# Mutating a nanobody against a Gilvimarinus dehydrogenase domain

The target is a dehydrogenase (DH) domain-containing protein from Gilvimarinus.

Target sequence: MSLPMPTEINTHAYTPNQWVESHPASAFFAIQASYFPGVSAVLDVATKPGLNCSPSLLKSVLPSLVDCAAQLACPESLGECDISELEINHLRAWRGEPLHVIVSIEGAQHRCAVFSAQLSLAHDATEISSAQGTLSSRFSDDG

Starting nanobody, numbered sequentially along the chain: EVQLVESGGGLVQAGGSLRLSCVASGIDVEESYLAWYRQPPGNERDWVATIFKDNPRYADSVKGRFTVSRDNAKNTLYLQMNSLEPEDTATYYCWDLIRRIWGQGTLVTVSS

Backbone model:
Amino acid sequence: MSLPMPTEINTHAYTPNQWVESHPASAFFAIQASYFPGVSAVLDVATKPGLNCSPSLLKSVLPSLVDCAAQLACPESLGECDISELEINHLRAWRGEPLHVIVSIEGAQHRCAVFSAQLSLAHDATEISSAQGTLSSRFSDDG
Amino acid sequence: EVQLVESGGGLVQAGGSLRLSCVASGIDVEESYLAWYRQPPGNERDWVATIFKDNPRYADSVKGRFTVSRDNAKNTLYLQMNSLEPEDTATYYCWDLIRRIWGQGTLVTVSS
């Protein structure tokens, strides 16, 4: 699947970009992103007001935040990419407080990159979850 | 190795100003996600401001009074604190979000 990249330049570095707003995580979260492809991505995440979601539902969508950050961090040499492996470790209870989600590219090869992620409370930097995984080049024969 | 060293703390009267510095080594502040946190005496650490490139973000409690900036040539992050209040009394820490590295802290005391 090819997500549409923005066709117009956003002059605000921390304003939401059109790609992030199209990502499924944005159904639950207001997301502002900063990223260097091939290096890292950082998301500032808040639960959208007016959502009446249980804590267990919110926790179940945390992998979507990792996916959003990982795709932004994906090395340009891989082109379009997907997570092929993901392990998430939940370390502390989370009640929907604002988060920083940080993905770092730990190494890259011909068709894949290994990444790590941390999800921390924005307020005090307490880590609530950690993750690690692999990004793989997406091949599309249908163009 | 990566190190963050804060300085510039001290005693200041309410209404005064102070500029904190965080000198980094082993990283380029220009390409880093850096933040200021503070820990008031006897209380938990609390976020103050974050900067990436030239895009700062601030906690509501400090908006309009504090400014975060950097000097890439000196590889230094700054926190300019104006209109200081006794509630701003804390040890201030520089934090690298990616590498999860804290500095040693610098104490700011605001007297009434």
């Amino acid at each position: 699947m090819s997500l549409p990249m923005p066709t117009e330049i956003n002059t605000h570095a921390y304003t939401p970009n059109q790609w992030v707003e199209s990502h499924p995580a944005s159904a639950f979260f207001a997301i502002q992103a900063s990223y260097f492809p091939g290096v890292s991505a950082v998301l500032d995440v808040a639960t959208k007001p007016g959502l009446n979601c249980s804590p267990s539902l919110l926790k179940s969508v945390l992998p979507s935040l990792v996916d959003c950050a990982a795709q932004l961090a994906c090395p340009e040499s891989l082109g379009e990419c997907d997570i092929s492996e993901l392990e998430i470790n939940h370390l502390r209870a989370w009640r929907g407080e604002p988060l920083h989600v940080i993905v770092s590219i730990e190494g890259a090869q011909h068709r894949c990159a290994v990444f790590s992620a941390q999800l921390s409370l924005a307020h005090d930097a307490t880590e609530i979850s950690s993750a690690q995984g692999t990004l793989s080049s997406r091949f599309s024969d249908d163009g | 190795e990566v190190q963050l060293v804060e300085s510039g703390g001290g005693l200041v009267q309410a209404g005064g100003s102070l500029r904190l510095s965080c000198v980094a080594s082993g990283i380029d502040v220009e390409e880093s996600y850096l933040a200021w946190y503070r820990q008031p005496p006897g209380n938990e650490r609390d976020w103050v401001a974050t900067i990436f490139k030239d895009n700062p973000r601030y906690a509501d409690s400090v908006k309009g009074r504090f400014t975060v900036s950097r000097d890439n040539a000196k590889n230094t992050l700054y926190l300019q604190m104006n209109s200081l209040e006794p509630e701003d009394t804390a040890t201030y820490y520089c934090w690298d979000l990616i590498r999860r590295i804290w500095g040693q802290g610098t104490l700011v005391t605001v007297s009434s």

Every structure and binding outcome here comes from computation rather than experiment.

## CDR2 and neighboring CDR1

Would mutating the binder's phenylalanine 52 to tyrosine be a step backward? Yes, predicted binding worsens. Phe52, in CDR2, rests against target Ser34 and Phe36. The added hydroxyl may fit poorly there, but the mutant cannot be placed reliably enough to tell.

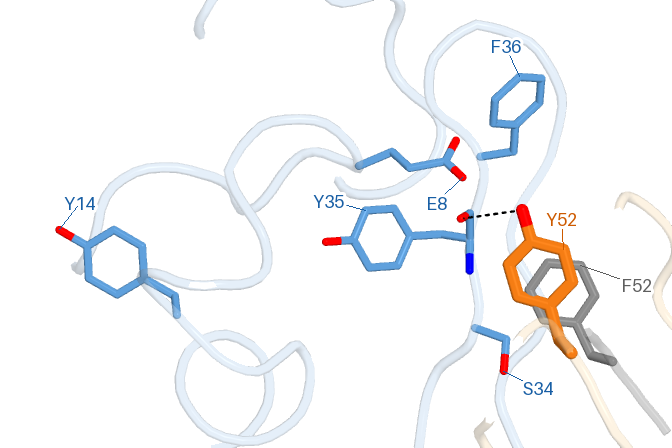
Phenylalanine 52 to tyrosine near target Ser34, Tyr35 and Phe36, with the old side chain gray, the new one orange and target residues blue. Here and below, any dashes link polar atoms that lie close in one sampled model; a bond that most other predictions lack is treated as absent in the text.

Is a mutant combining valine 29 to isoleucine, glutamate 31 to lysine and lysine 53 to glycine predicted to be the better binder? Yes, and all three mutations carry forward. In CDR1, position 29 makes no lasting contact either way, and position 31 stays against target Phe36. Gly53 gives up lysine's contact with that ring and forms a backbone hydrogen bond to target Ser34. Binder Tyr33 now reaches Phe36, while Phe52 trades it for target Val42 and Asp44. Glycine may let CDR2 settle closer, though no single mutation can be credited.

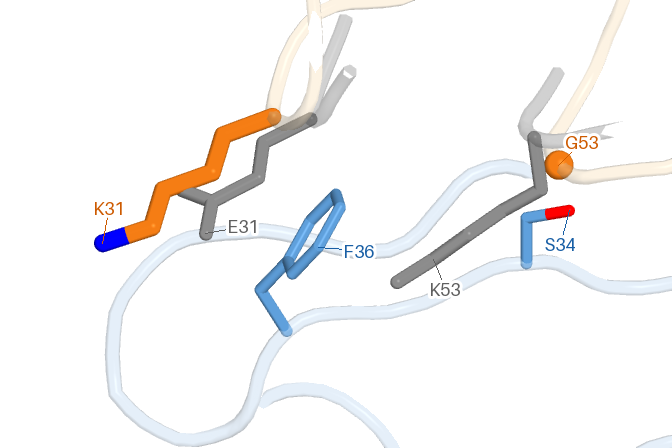
Lysine 53 to glycine and glutamate 31 to lysine beside target Ser34 and Phe36, with the old binder laid onto the new pose.

Does phenylalanine 52 to leucine give a poorer binder than the best design so far? No, it is modelled as a better one and is kept. Leucine retains the contacts with target Val42 and Asp44 and loses the one with His100. A compact aliphatic side chain perhaps fits beside the valine more comfortably than a rigid ring.

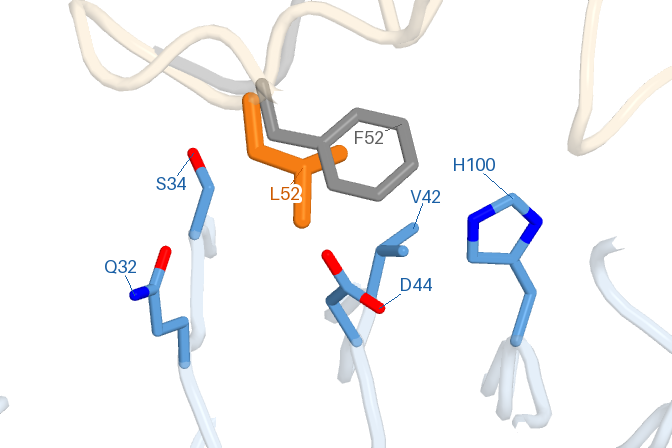
Phenylalanine 52 to leucine with target Val42, Asp44 and His100.

With threonine 50 to glutamine, would you expect a stronger or weaker binder? Stronger, by prediction, so glutamine stays. Thr50, in CDR2, only grazes target His100, whereas Gln50 hydrogen-bonds to both His100 and Asp44. Its longer side chain apparently brings an amide, able to donate and accept, within reach of these polar groups.

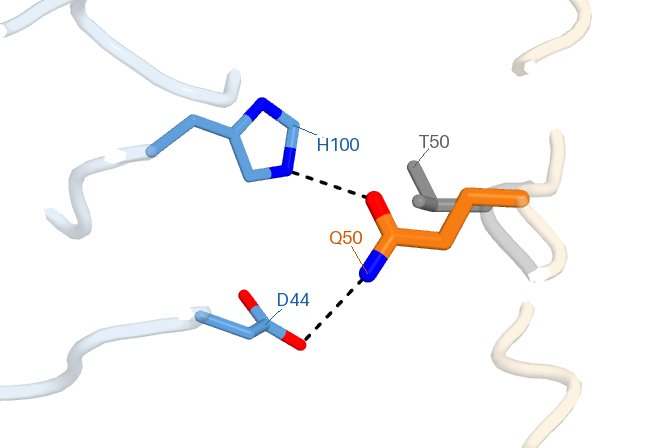
Threonine 50 to glutamine with target Asp44 and His100.

## Side chains facing the target's strands

How does tyrosine 33 to glutamate alter the interaction? The computed interaction is greatly diminished. Tyr33, in CDR1, lies across target Ser34, Phe36, Ser40, Ala41 and Val42, hydrogen-bonding to both serines. Glutamate manages only a hydrogen bond to Ser34 and contact with Val42, and new contacts from binder Leu52 do not compensate. This partly nonpolar patch seems to favor a broad ring over a charge.

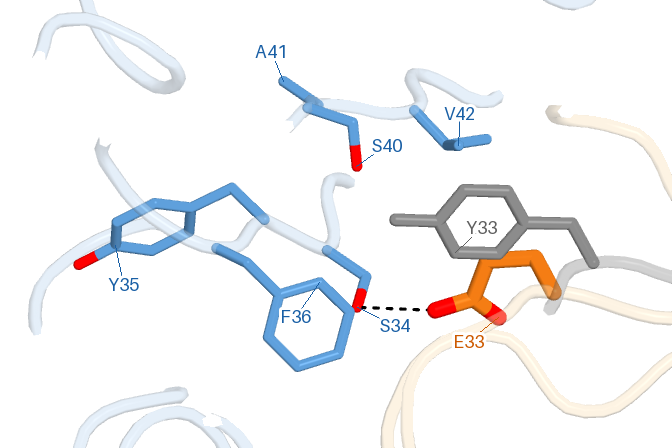
Tyrosine 33 to glutamate with target Ser34, Phe36, Ser40, Ala41 and Val42.

Does arginine 57 to isoleucine weaken the binder? Yes, it is predicted to be much weaker. Arg57, in CDR2, forms a salt bridge with target Asp44. Isoleucine touches Asp44 and Gln32 but cannot pair with the charge, which probably explains much of the loss. Framework Trp102 also parts from target Ala125.

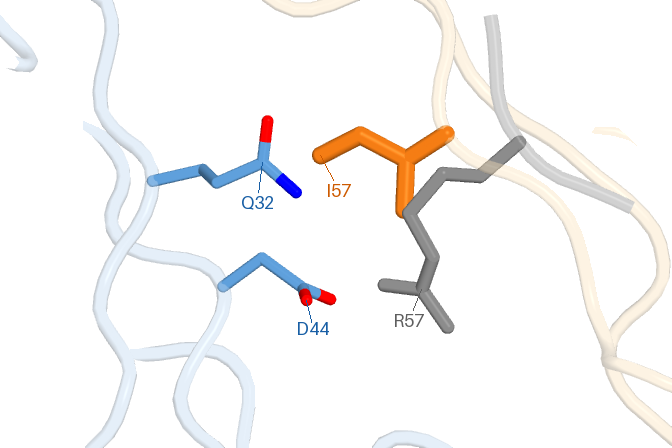
Arginine 57 to isoleucine with target Gln32 and Asp44.

Would arginine 100 to histidine set the binder back? Yes, predicted binding worsens sharply. Arg100, in CDR3, lies along target Gln118 and hydrogen-bonds to Ser120 and the Ala125 backbone. Histidine hydrogen-bonds to Gln118 instead and appears too short to reach the other partners.

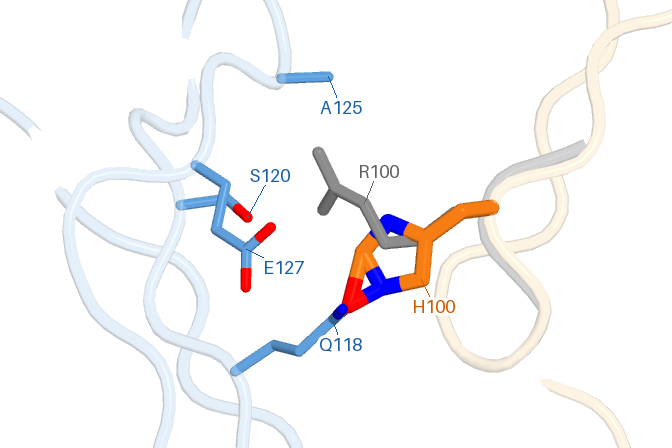
Arginine 100 to histidine with target Gln118, Ser120, Ala125 and Glu127.

Is leucine 97 to arginine predicted to make a better binder? No, a far worse one. Leu97, in CDR3, nestles against target His100 and Ile102. A long, charged side chain plausibly suits that spot badly, although the mutant's placement is too uncertain to read contacts from.

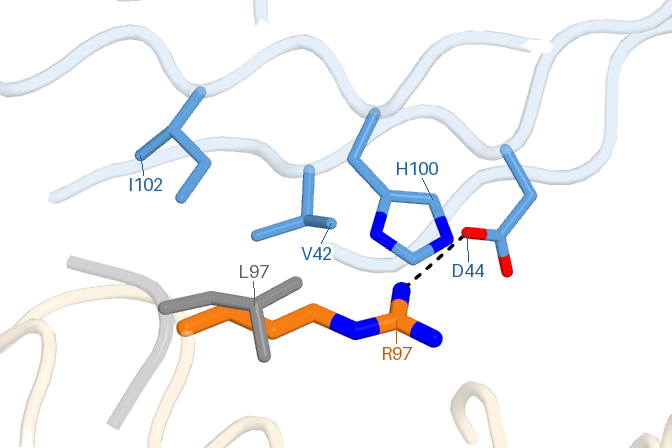
Leucine 97 to arginine with target Val42, Asp44, His100 and Ile102.

Does tyrosine 33 to serine, together with arginine 100 to glycine, give a poorer binder than the best design so far? Yes, a much poorer one in the model. Ser33 keeps only the contact with target Val42, and Gly100 has no lasting partner. Binder Gly53 also loses its hydrogen bond to target Ser34. Both mutations remove a large, well-connected side chain, and their shares of the loss cannot be separated.

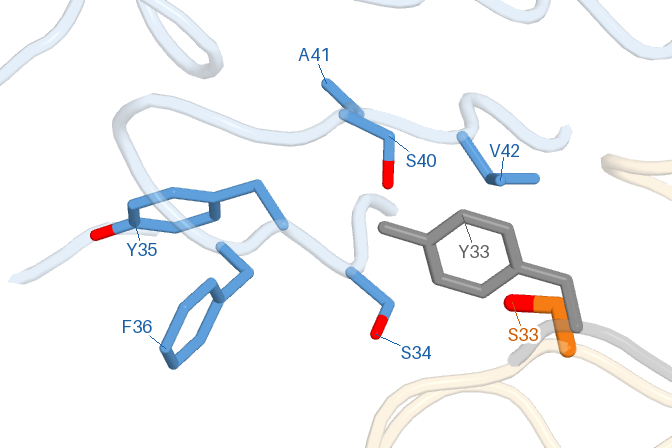
Tyrosine 33 to serine, one of this mutant's two mutations, with target Ser34, Phe36, Ser40 and Val42.

## The surface from target Ser34 to Ile102

With glycine 53 to aspartate, would you call the binder stronger or weaker? Weaker, according to the prediction. Aspartate touches target Ser34, but the backbone hydrogen bond disappears. Binder Tyr33 also loses contact with target Ala41 and its bond to the Ser40 backbone, suggesting that a side chain here nudges the neighboring loop out of place.

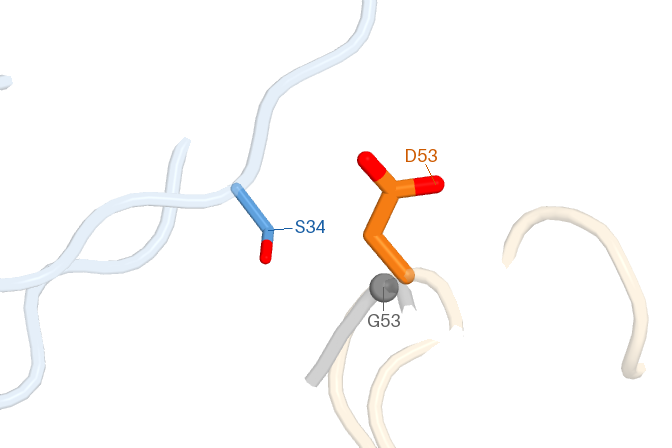
Glycine 53 to aspartate beside target Ser34.

How do lysine 31 to tyrosine, glutamine 50 to threonine and leucine 97 to glutamine together alter the interaction? The predicted interaction is much diminished. Tyr31 only brushes target Phe36, Val39 and Ser40, where lysine sat against Phe36. Thr50 forfeits the hydrogen bonds to target Asp44 and His100, and Gln97 keeps Ile102 but loses His100. Undoing the earlier gain at position 50 probably contributes, though any of the three could matter.

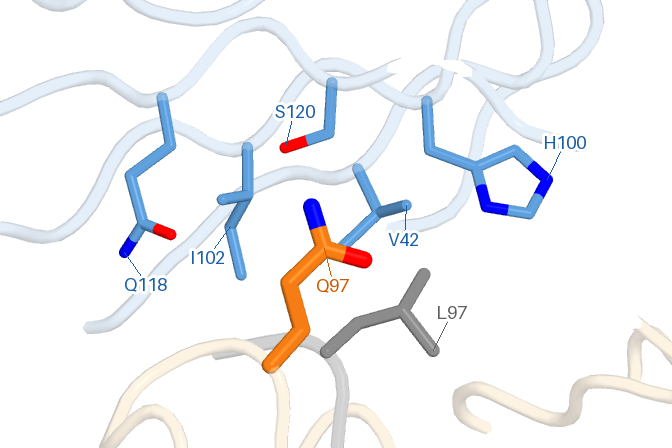
Leucine 97 to glutamine, one of this mutant's three mutations, with target Val42, His100 and Ile102.

Does leucine 97 to glutamate make the binder weaker? Yes, far weaker by computation. Glutamate touches target Ile102 but no longer His100. Binder Gln50 loses its hydrogen bond to target Asp44, and Tyr33 its bond to the Ser40 backbone. A salt bridge gained between binder Arg100 and target Glu127 does not make up for this. Since both charges fare badly at position 97, the site probably prefers a nonpolar residue.

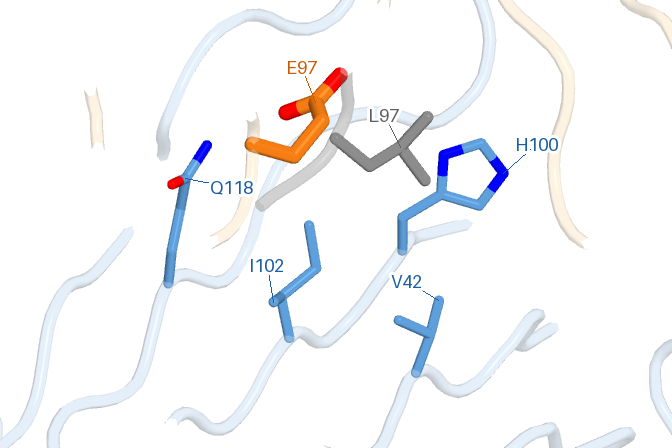
Leucine 97 to glutamate with target Val42, His100, Ile102 and Gln118.

Would leucine 52 to arginine plus arginine 57 to lysine be a step backward? Yes, modelled binding worsens. Arg52 keeps leucine's contact with target Val42, adds Ser34 and takes over the salt bridge to Asp44, which Lys57 scarcely reaches. Binder Tyr33 and Gly53 lose hydrogen bonds to target Ser40 and Ser34, respectively. Moving the salt bridge seems to disturb its surroundings, but either mutation could be responsible.

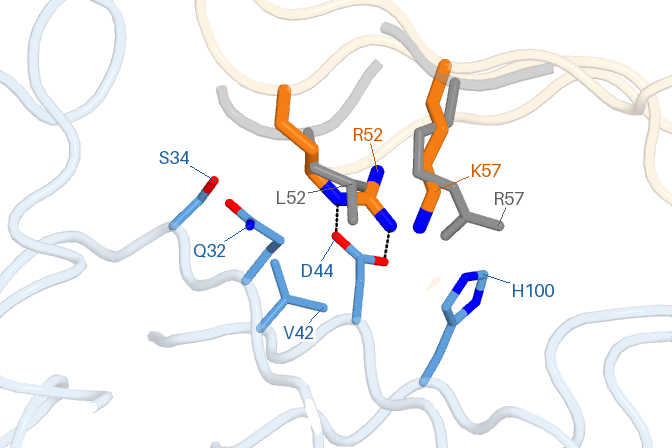
Leucine 52 to arginine and arginine 57 to lysine with target Ser34, Val42 and Asp44.

Is a mutant pairing glutamate 30 to isoleucine with glycine 53 to histidine predicted to bind better? No, far worse. Position 30, in CDR1, only skims target Phe36 either way. His53 presses against target Ser34 and Phe36 in place of glycine's backbone hydrogen bond, and the binder shifts on the target. Crowding at position 53 would agree with the aspartate result, though a role for Ile30 cannot be excluded.

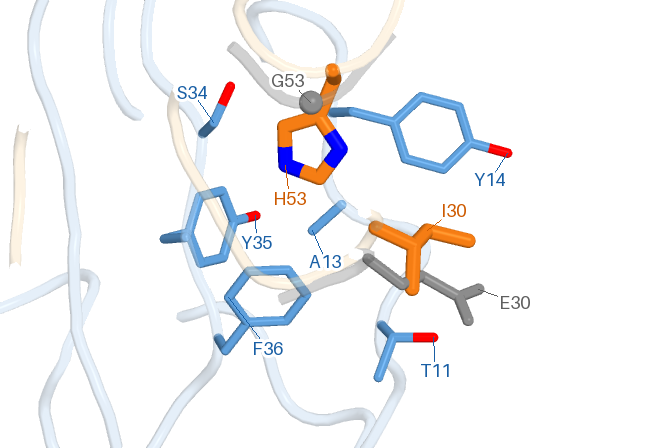
Glycine 53 to histidine and glutamate 30 to isoleucine near target Ser34, Tyr35 and Phe36.

## Around target Ser40 and Phe36

Does isoleucine 98 to leucine give a poorer binder than the best design so far? No, it is predicted to be better and is carried forward. Ile98, in CDR3, makes only glancing contact with target Ser40, Ile102, Ser104 and Gln118. Leucine, which branches farther from the backbone, settles against Ser40, perhaps a snugger fit. Binder Gly53 loses its hydrogen bond to target Ser34, so that bond appears dispensable.

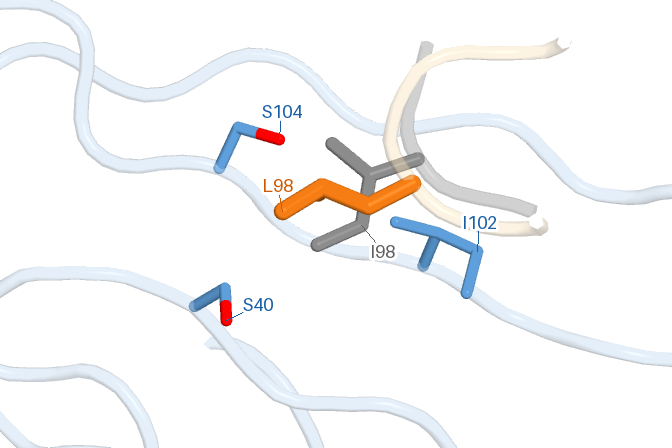
Isoleucine 98 to leucine with target Ser40, Ile102 and Ser104.

With lysine 31 to threonine and proline 56 to threonine, would you expect a stronger or weaker binder? The prediction is stronger, and both are kept. Position 31 remains against target Phe36, and position 56 has no lasting contact before or after. Binder Asn55 gains a hydrogen bond to the backbone of target Ala33. Removing proline may free CDR2 to make that bond, but neither mutation is tested alone.

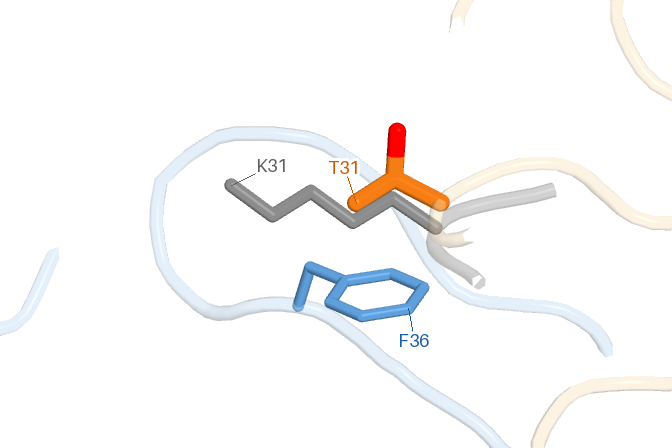
Lysine 31 to threonine beside target Phe36.

## The whole interface

That last mutant is the best design overall, with a confidently modelled interface and far better predicted binding than the starting nanobody.

Final sequence: EVQLVESGGGLVQAGGSLRLSCVASGIDIETSYLAWYRQPPGNERDWVAQILGDNTRYADSVKGRFTVSRDNAKNTLYLQMNSLEPEDTATYYCWDLLRRIWGQGTLVTVSS

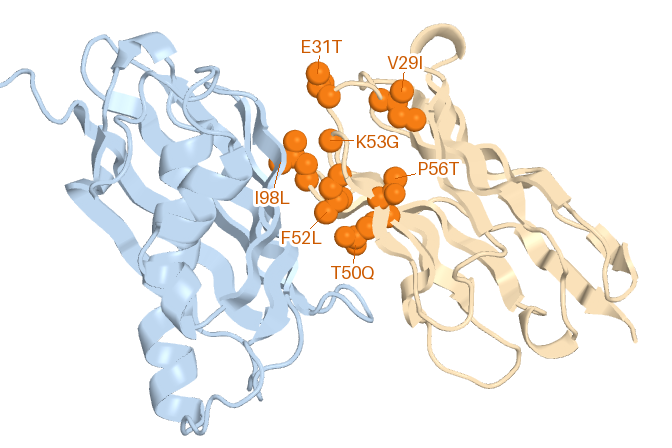
The final complex, with the target pale blue, the binder pale orange and side chains that differ from the start as orange spheres.

The predictions favor a binder that covers the target's strands with tyrosine at position 33, spanning Ser34 to Val42, and leucines at 52, 97 and 98, against Val42, the His100 and Ile102 pair, and Ser40, respectively. They favor polar side chains with enough reach: Gln50 for target Asp44 and His100, Arg57 for Asp44, and Arg100 for Ser120 and the Ala125 backbone. Binder Tyr37, Trp47, Trp95 and Trp102 meet the target loop from Ala122 to Ala125, but their importance is untested.

The predictions disfavor a charge at position 97, aromatic rings in place of Leu52, and shorter side chains in place of Tyr33, Arg57 or Arg100. At position 53, they favor leaving glycine in place.